A tryptophan on one strand of the target, an ester cyclase from a Chloroflexota bacterium, stood out at the binding site, where several parts of a 64-residue minibinder converged on it. All structures and binding outcomes reported here were computed, with no measured affinities behind them.

Target sequence: MSDLTSRNKALMRRVYEELWNQARASQAVEIFDRPQGVERFVSQFLSSFPDLQHTIEEMIAEDDRVAVRFSARGTHTGQWLHFAPTGLSIQYTGVTLARFARDKIIAHETWWDKAGLMEQIMGGKQ

Starting binder sequence: EAFVFRGYGASPEEAEEAMRRLYRMYRKNRKGNPEKLERFKKHLIRILGADLPPETIKKIFKIK

Predicted complex (target, then binder):
Amino acid sequence: MSDLTSRNKALMRRVYEELWNQARASQAVEIFDRPQGVERFVSQFLSSFPDLQHTIEEMIAEDDRVAVRFSARGTHTGQWLHFAPTGLSIQYTGVTLARFARDKIIAHETWWDKAGLMEQIMGGKQ
Amino acid sequence: EAFVFRGYGASPEEAEEAMRRLYRMYRKNRKGNPEKLERFKKHLIRILGADLPPETIKKIFKIK
């Protein structure tokens, strides 16, 4: 594993461990090329699920990219979309693909099971 | 480029490109572990496959 891919994986771990799991969205300035949107999104999402915890299930790197398969668990205790808080335990999974330049994340795309989360909140787990 | 969180609803073209790239990266990094590969394929189909024709999915993973 190259020194570059090791640094990129370390930055990626900080996204989950610091921004999400420690609710430190302000750390986006140290990790992302364009941190303001990240900071706002993470803060807003955590207002709905303040105890949200991500687990990195797999992390792989190639060239200037890192991919993560993750799971997340939390409790629905704040307004999310049009859903008033339900108090339900929730979980979802996803995959992130991030691209790096100059020791920063310059692109970060996540595909996640939003429909599954909505189904849980509307009263059905599958 | 930006920070993007996609539930479902990516265009078929975007979903196909993402699936191809993610699977290629994963396969290269997980040679010799067929159980992890199969689990990852199923996960990609679950989160990206709703927007793709079954024939396209088969081509990406070479499923017969």

That tryptophan was W111. In the starting design, binder residues A2, V4 and R6 paired the binder's first strand with target H108, T110 and W112 through backbone hydrogen bonds. The first helix lay across the target's sheet from W111 toward E58, and the second helix covered target R69, T93 and G94. Each variant was built on the best design so far, the incumbent, and compared with it.

The first variant combined E1->Y, V4->I and M25->N, and was predicted to weaken affinity greatly. No reliable bound arrangement emerged. Binder E1 had only grazed target I106 and A107, and V4 had belonged to the paired strand. M25, on the first helix, had rested against target E62, R65, V66, A67 and L97. A short, polar asparagine would probably fill that patch poorly, although the replacements were not tested separately.

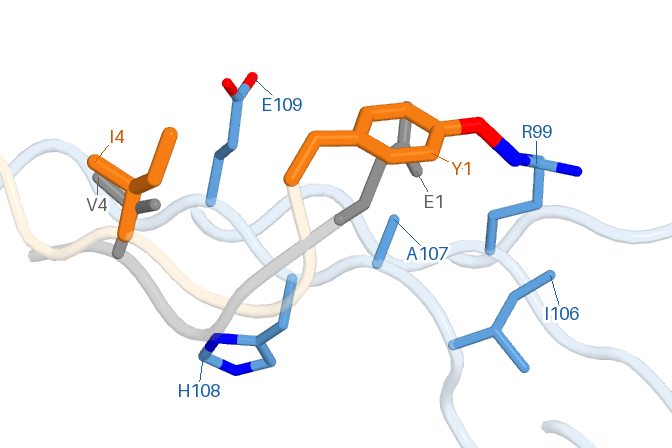
Binder replacements V4->I and E1->Y near target I106, A107, H108 and E109, with old side chains in gray, new ones in orange and target residues in blue. The close-ups each come from a single predicted structure, whose polar contacts are dashed; a bond that most other predictions lack is treated as absent in the text.

Introducing F3->N, A18->V and R21->A left predicted binding about steady. On the binder's strand, N3 kept the phenylalanine's contacts with target F32 and V38, gave up F41 and H108, and hydrogen-bonded to the backbone of target R34. On the first helix, V18 touched target W111 as alanine had, while A21 scarcely reached target L97, against which the arginine had lain. The new hydrogen bond may have offset some lost packing. The starting design remained the incumbent.

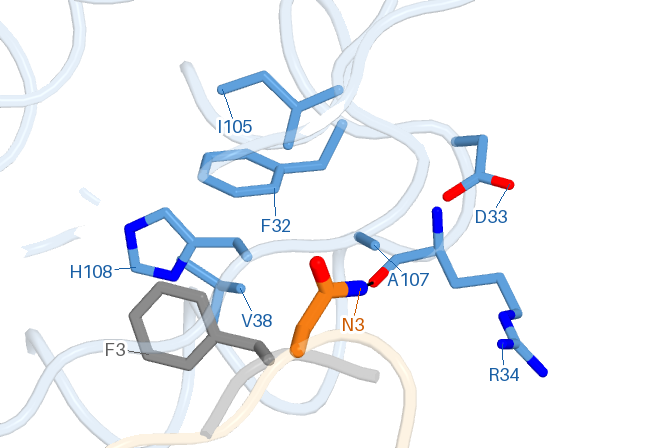
Binder F3->N beside target F32, R34, V38 and H108.

With F5->Y, M25->G and R46->K, computed affinity fell far below the incumbent's, and the binder could not be placed with confidence. Binder F5 had sat among target F41, T110 and W112, and R46 on the second helix had formed a salt bridge with target D113. Glycine removed the whole side chain at position 25 and tends to destabilize helices. Both variants lacking M25 had thus fared badly, which suggested a need for nonpolar bulk there without establishing it.

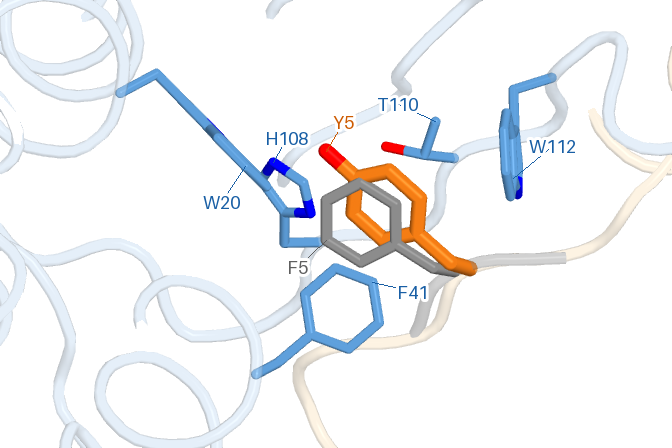
Binder F5->Y among target W20, F41, T110 and W112.

Taken on its own, L22->F appeared to disfavor predicted binding strongly. The leucine, on the first helix, had fitted against target V95, L97 and W111, whereas the variant gave no dependable model of the complex. Both side chains are hydrophobic, so the likely difficulty was shape: a larger, rigid ring may not have fitted between helix and sheet.

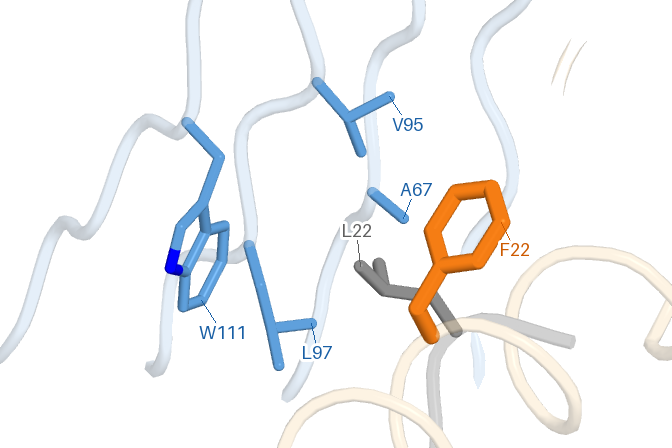
Binder L22->F, overlaid on the earlier design's pose, with target A67, V95, L97 and W111.

For F5->L, the computed result was essentially unaltered binding. Leucine on the binder's strand still met target F41 and T110 but no longer reached W112. Elsewhere, binder H43 moved its hydrogen bond from target T93 to the backbone of G94. A smaller aliphatic side chain apparently served about as well as the ring in this largely aromatic recess. The replacement was not carried forward.

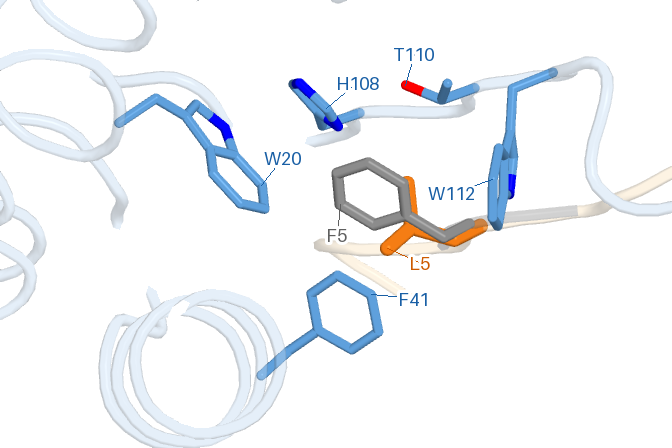
Binder F5->L near target W20, F41, T110 and W112.

When R6->M, K28->E and N29->K were made, the binder was expected to bind far worse, and its position on the target became uncertain. Binder R6 had formed a salt bridge with target E109 and lain against W111. At the end of the first helix, K28 had paired with target E62 and N29 had touched I60. Methionine could not supply the charge pairing, and E28 would have set one acid beside another. The loss may have been electrostatic, but could not be assigned to one replacement.

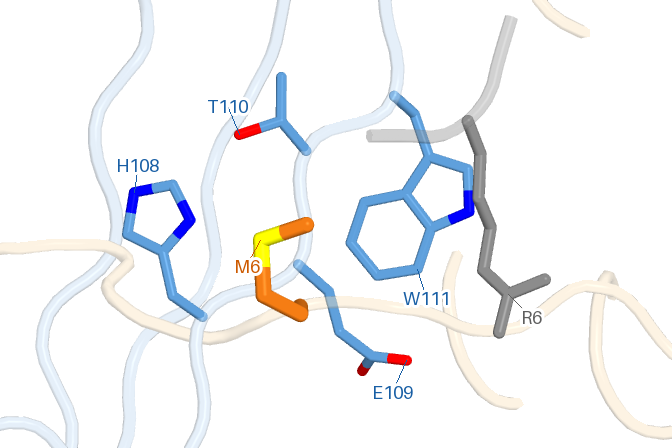
Binder R6->M, superposed on the earlier design's pose, beside target E109, T110 and W111.

The replacement G9->P improved predicted affinity for the target. Glycine, in the loop after the binder's strand, had made no lasting contact, whereas proline lay against target W111. Binder E14 also gained a hydrogen bond to that tryptophan. Proline rings stack well on aromatic faces and restrict backbone motion, and either property could have helped. This variant became the incumbent.

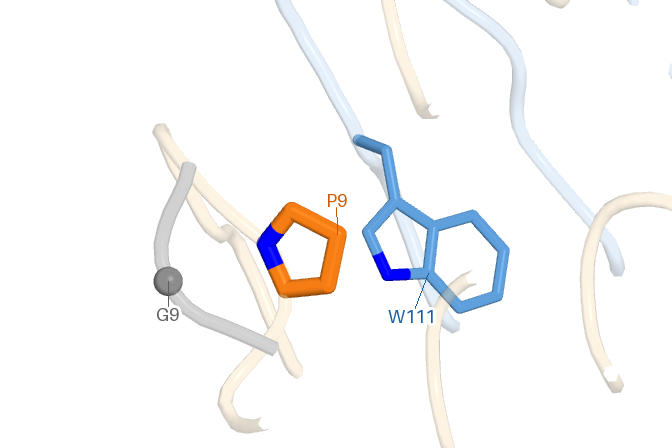
Binder G9->P next to target W111.

Introducing Y26->D, R30->Y and F40->Y gave much looser modelled binding. Binder Y26, on the first helix, had hydrogen-bonded to target E58 and covered both E58 and I60, while aspartate made only glancing contact with I60 and A67. In the following loop, Y30 touched target E58 but lacked the arginine's salt bridge. Y40, on the second helix, met target R69 as phenylalanine had. Losing polar partners for E58 while adding a negative charge nearby was a plausible cause, though neither change was isolated.

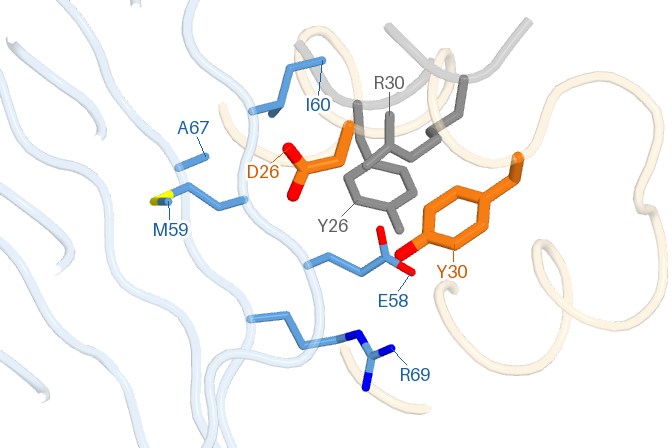
Binder Y26->D and R30->Y near target E58, I60, A67 and R69.

With R21->E, computed affinity rose above that of the incumbent. On the first helix, glutamate retained the arginine's contact with target L97 and added a salt bridge to target R65. It also came close to the like-charged target E62, and binder R46 lost its salt bridge to target D113. Pairing with R65 presumably outweighed these costs, consistent with the absence of a gain in the earlier variant carrying a neutral alanine here. The new incumbent held P9 and E21.

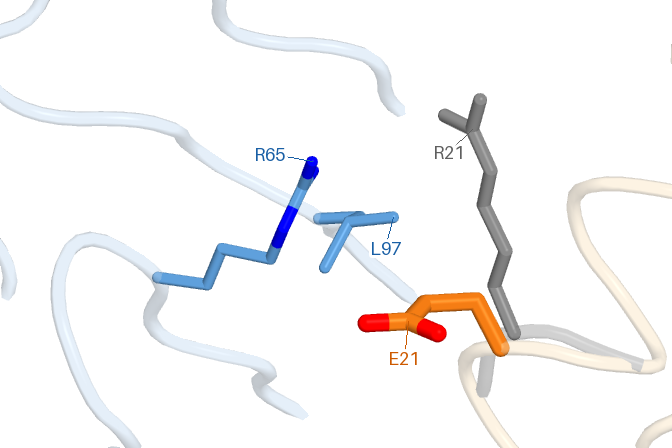
Binder R21->E with target R65 and L97.

By itself, E14->W appeared highly unfavorable to predicted binding. The glutamate, early in the first helix, had touched and hydrogen-bonded to target W111, despite lying near the acidic target E109. Tryptophan contacted both residues and hydrogen-bonded to E109 instead, which locally looked reasonable. However, the backbone hydrogen bond between binder R6 and target W112 disappeared. The bulky ring may have pried at the end of the strand pairing, although the contacts did not fully explain so large a loss.

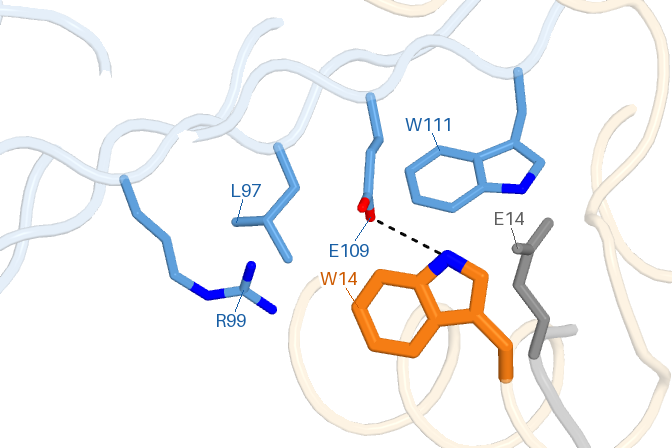
Binder E14->W near target L97, R99, E109 and W111.

Binding computed for I47->L was about the same as before. On the second helix, isoleucine had touched target W111, W112 and D113. Leucine kept the latter two and exchanged W111 for G94 and V95, while binder L44 also reached target V95. The isomers seemed to offer comparable ways of covering this surface, and I47 was retained.

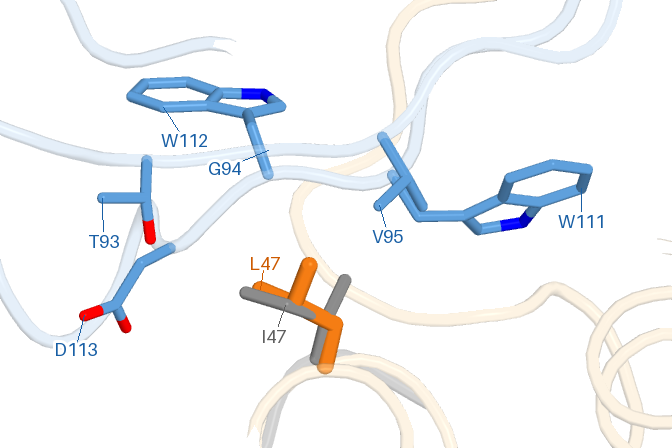
Binder I47->L beside target G94, V95, W111, W112 and D113.

When A2->L was made, the binder was expected to bind about equally well. Leucine preserved the strand's backbone hydrogen bond to target H108 and added side-chain contact with target A107 and E109. Binder R46 also regained its salt bridge to target D113. These additions brought no clear benefit, perhaps because position 2 contributed mainly through its backbone. The incumbent was unchanged.

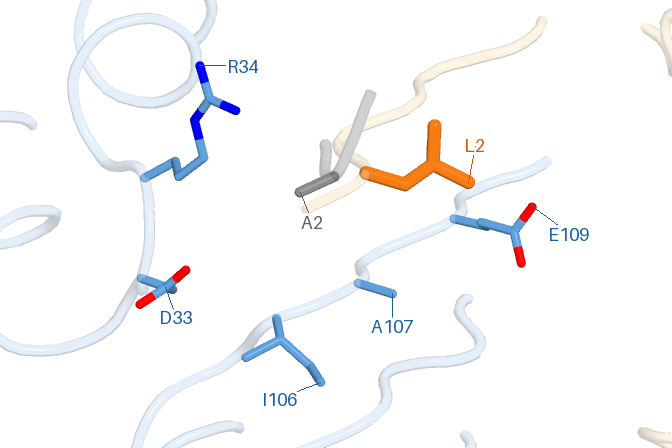
Binder A2->L near target I106, A107 and E109.

The replacement N29->P left predicted affinity roughly as it was. Both residues rested against target I60, and no other contact changed. Proline often disrupts helices, but its location at the very end of the first helix probably made it tolerable. It was not adopted.

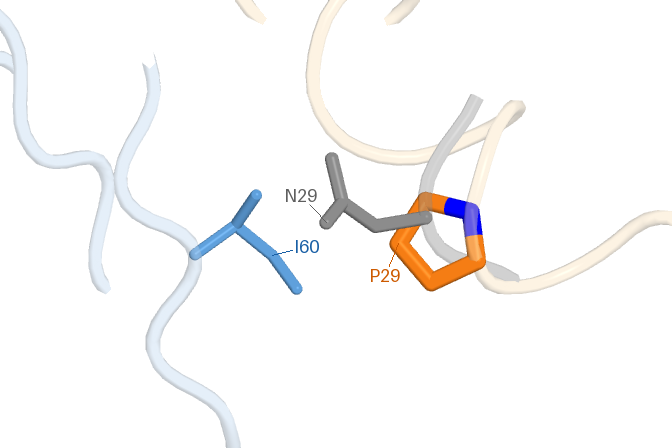
Binder N29->P beside target I60.

Introducing V4->I, Y8->K and H43->F produced tighter modelled binding. I4 kept the valine's backbone hydrogen bonds to target H108 and T110 and its contact with E109, so isoleucine here was unlikely to have caused the first variant's decline by itself. In the loop, Y8 had by then no persistent contact, and K8 only brushed target W111. On the second helix, F43 lost the histidine's hydrogen bond to target G94 and its contact with T93, but covered R69, G94 and V95. Binder F5 additionally reached target W20. Better nonpolar packing was a reasonable explanation, though no single replacement could be credited. All three passed into the new incumbent.

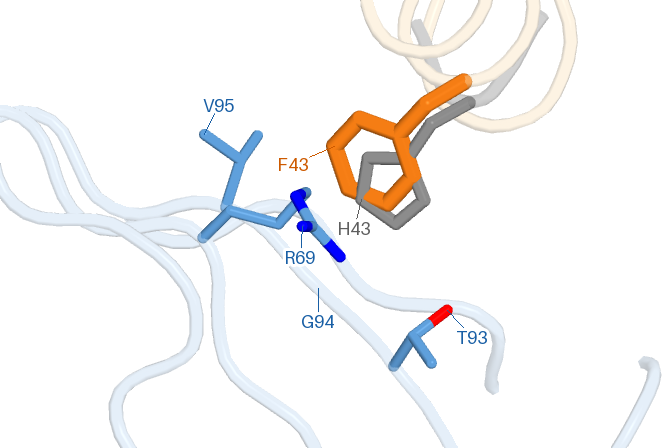
Binder H43->F over target R69, T93, G94 and V95.

With A2->L, F5->H and A18->K, computed affinity stayed near the incumbent's level. Binder L2 again met target A107 and E109, and added a backbone hydrogen bond to I106. H5 lost the phenylalanine's contact with target W20 but kept F41, T110 and W112, hydrogen-bonding to the last. K18 remained against target W111 and formed a salt bridge with E109, while binder E14 lost its hold on W111. Gains and losses may have cancelled, and the incumbent stood.

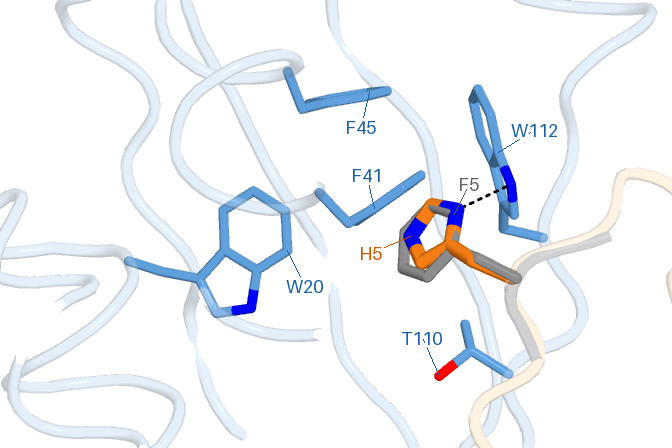
Binder F5->H among target W20, F41, F45, T110 and W112.

Taken alone, F5->H appeared approximately neutral for predicted binding. Histidine again touched target F41, T110 and W112, trading contact with W20 for a hydrogen bond to W112. Together with the leucine result, this implied some latitude at binder position 5, while leaving open whether tyrosine would fit. F5 was kept.

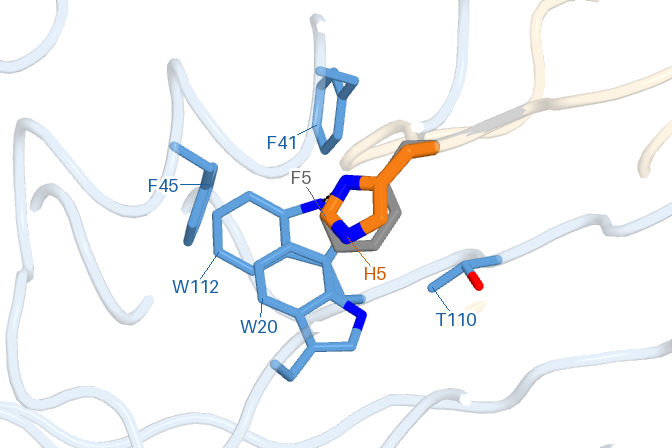
Binder F5->H as a single replacement, near target W20, F41, T110 and W112.

The best design overall carried V4->I, Y8->K, G9->P, R21->E and H43->F. It was predicted to bind far better than the starting design, and its interface was modelled with confidence.

Final binder sequence: EAFIFRGKPASPEEAEEAMRELYRMYRKNRKGNPEKLERFKKFLIRILGADLPPETIKKIFKIK

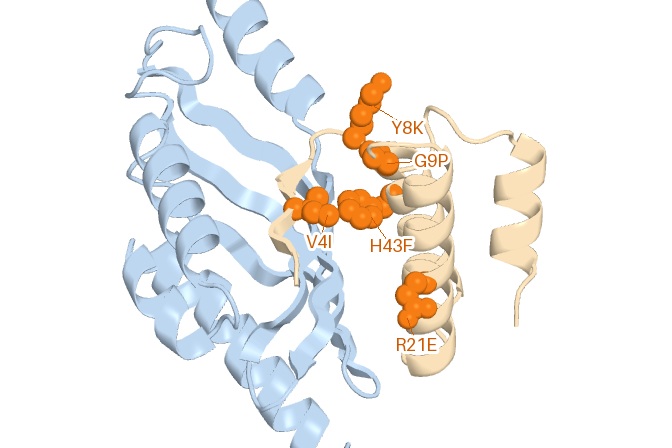
The whole final complex, with the target in pale blue, the binder in pale orange and side chains that differ from the start as orange spheres.

The predictions favored a binder whose strand paired with target H108, T110 and W112 through positions 2, 4 and 6, with F3 and F5 facing the aromatic region around target F41. Target W111 was best surrounded by compact side chains: proline at binder position 9, glutamate at 14, and aliphatic residues at 18, 47 and 48. Along the first helix, the models favored glutamate at 21 opposite target R65, leucine at 22 over V95 and L97, and, less certainly, methionine at 25. Binder R24 complemented target E62, Y26 and R30 complemented E58, and F43 covered R69, G94 and V95. Positions 2, 5, 29 and 47 tolerated certain alternatives without predicted gain. The clearest things to avoid were phenylalanine at 22 and tryptophan at 14. On the weaker evidence of combined replacements, the predictions also argued against a small or polar residue at 25, and against exchanging the partners of target E58 and E62 for acidic side chains.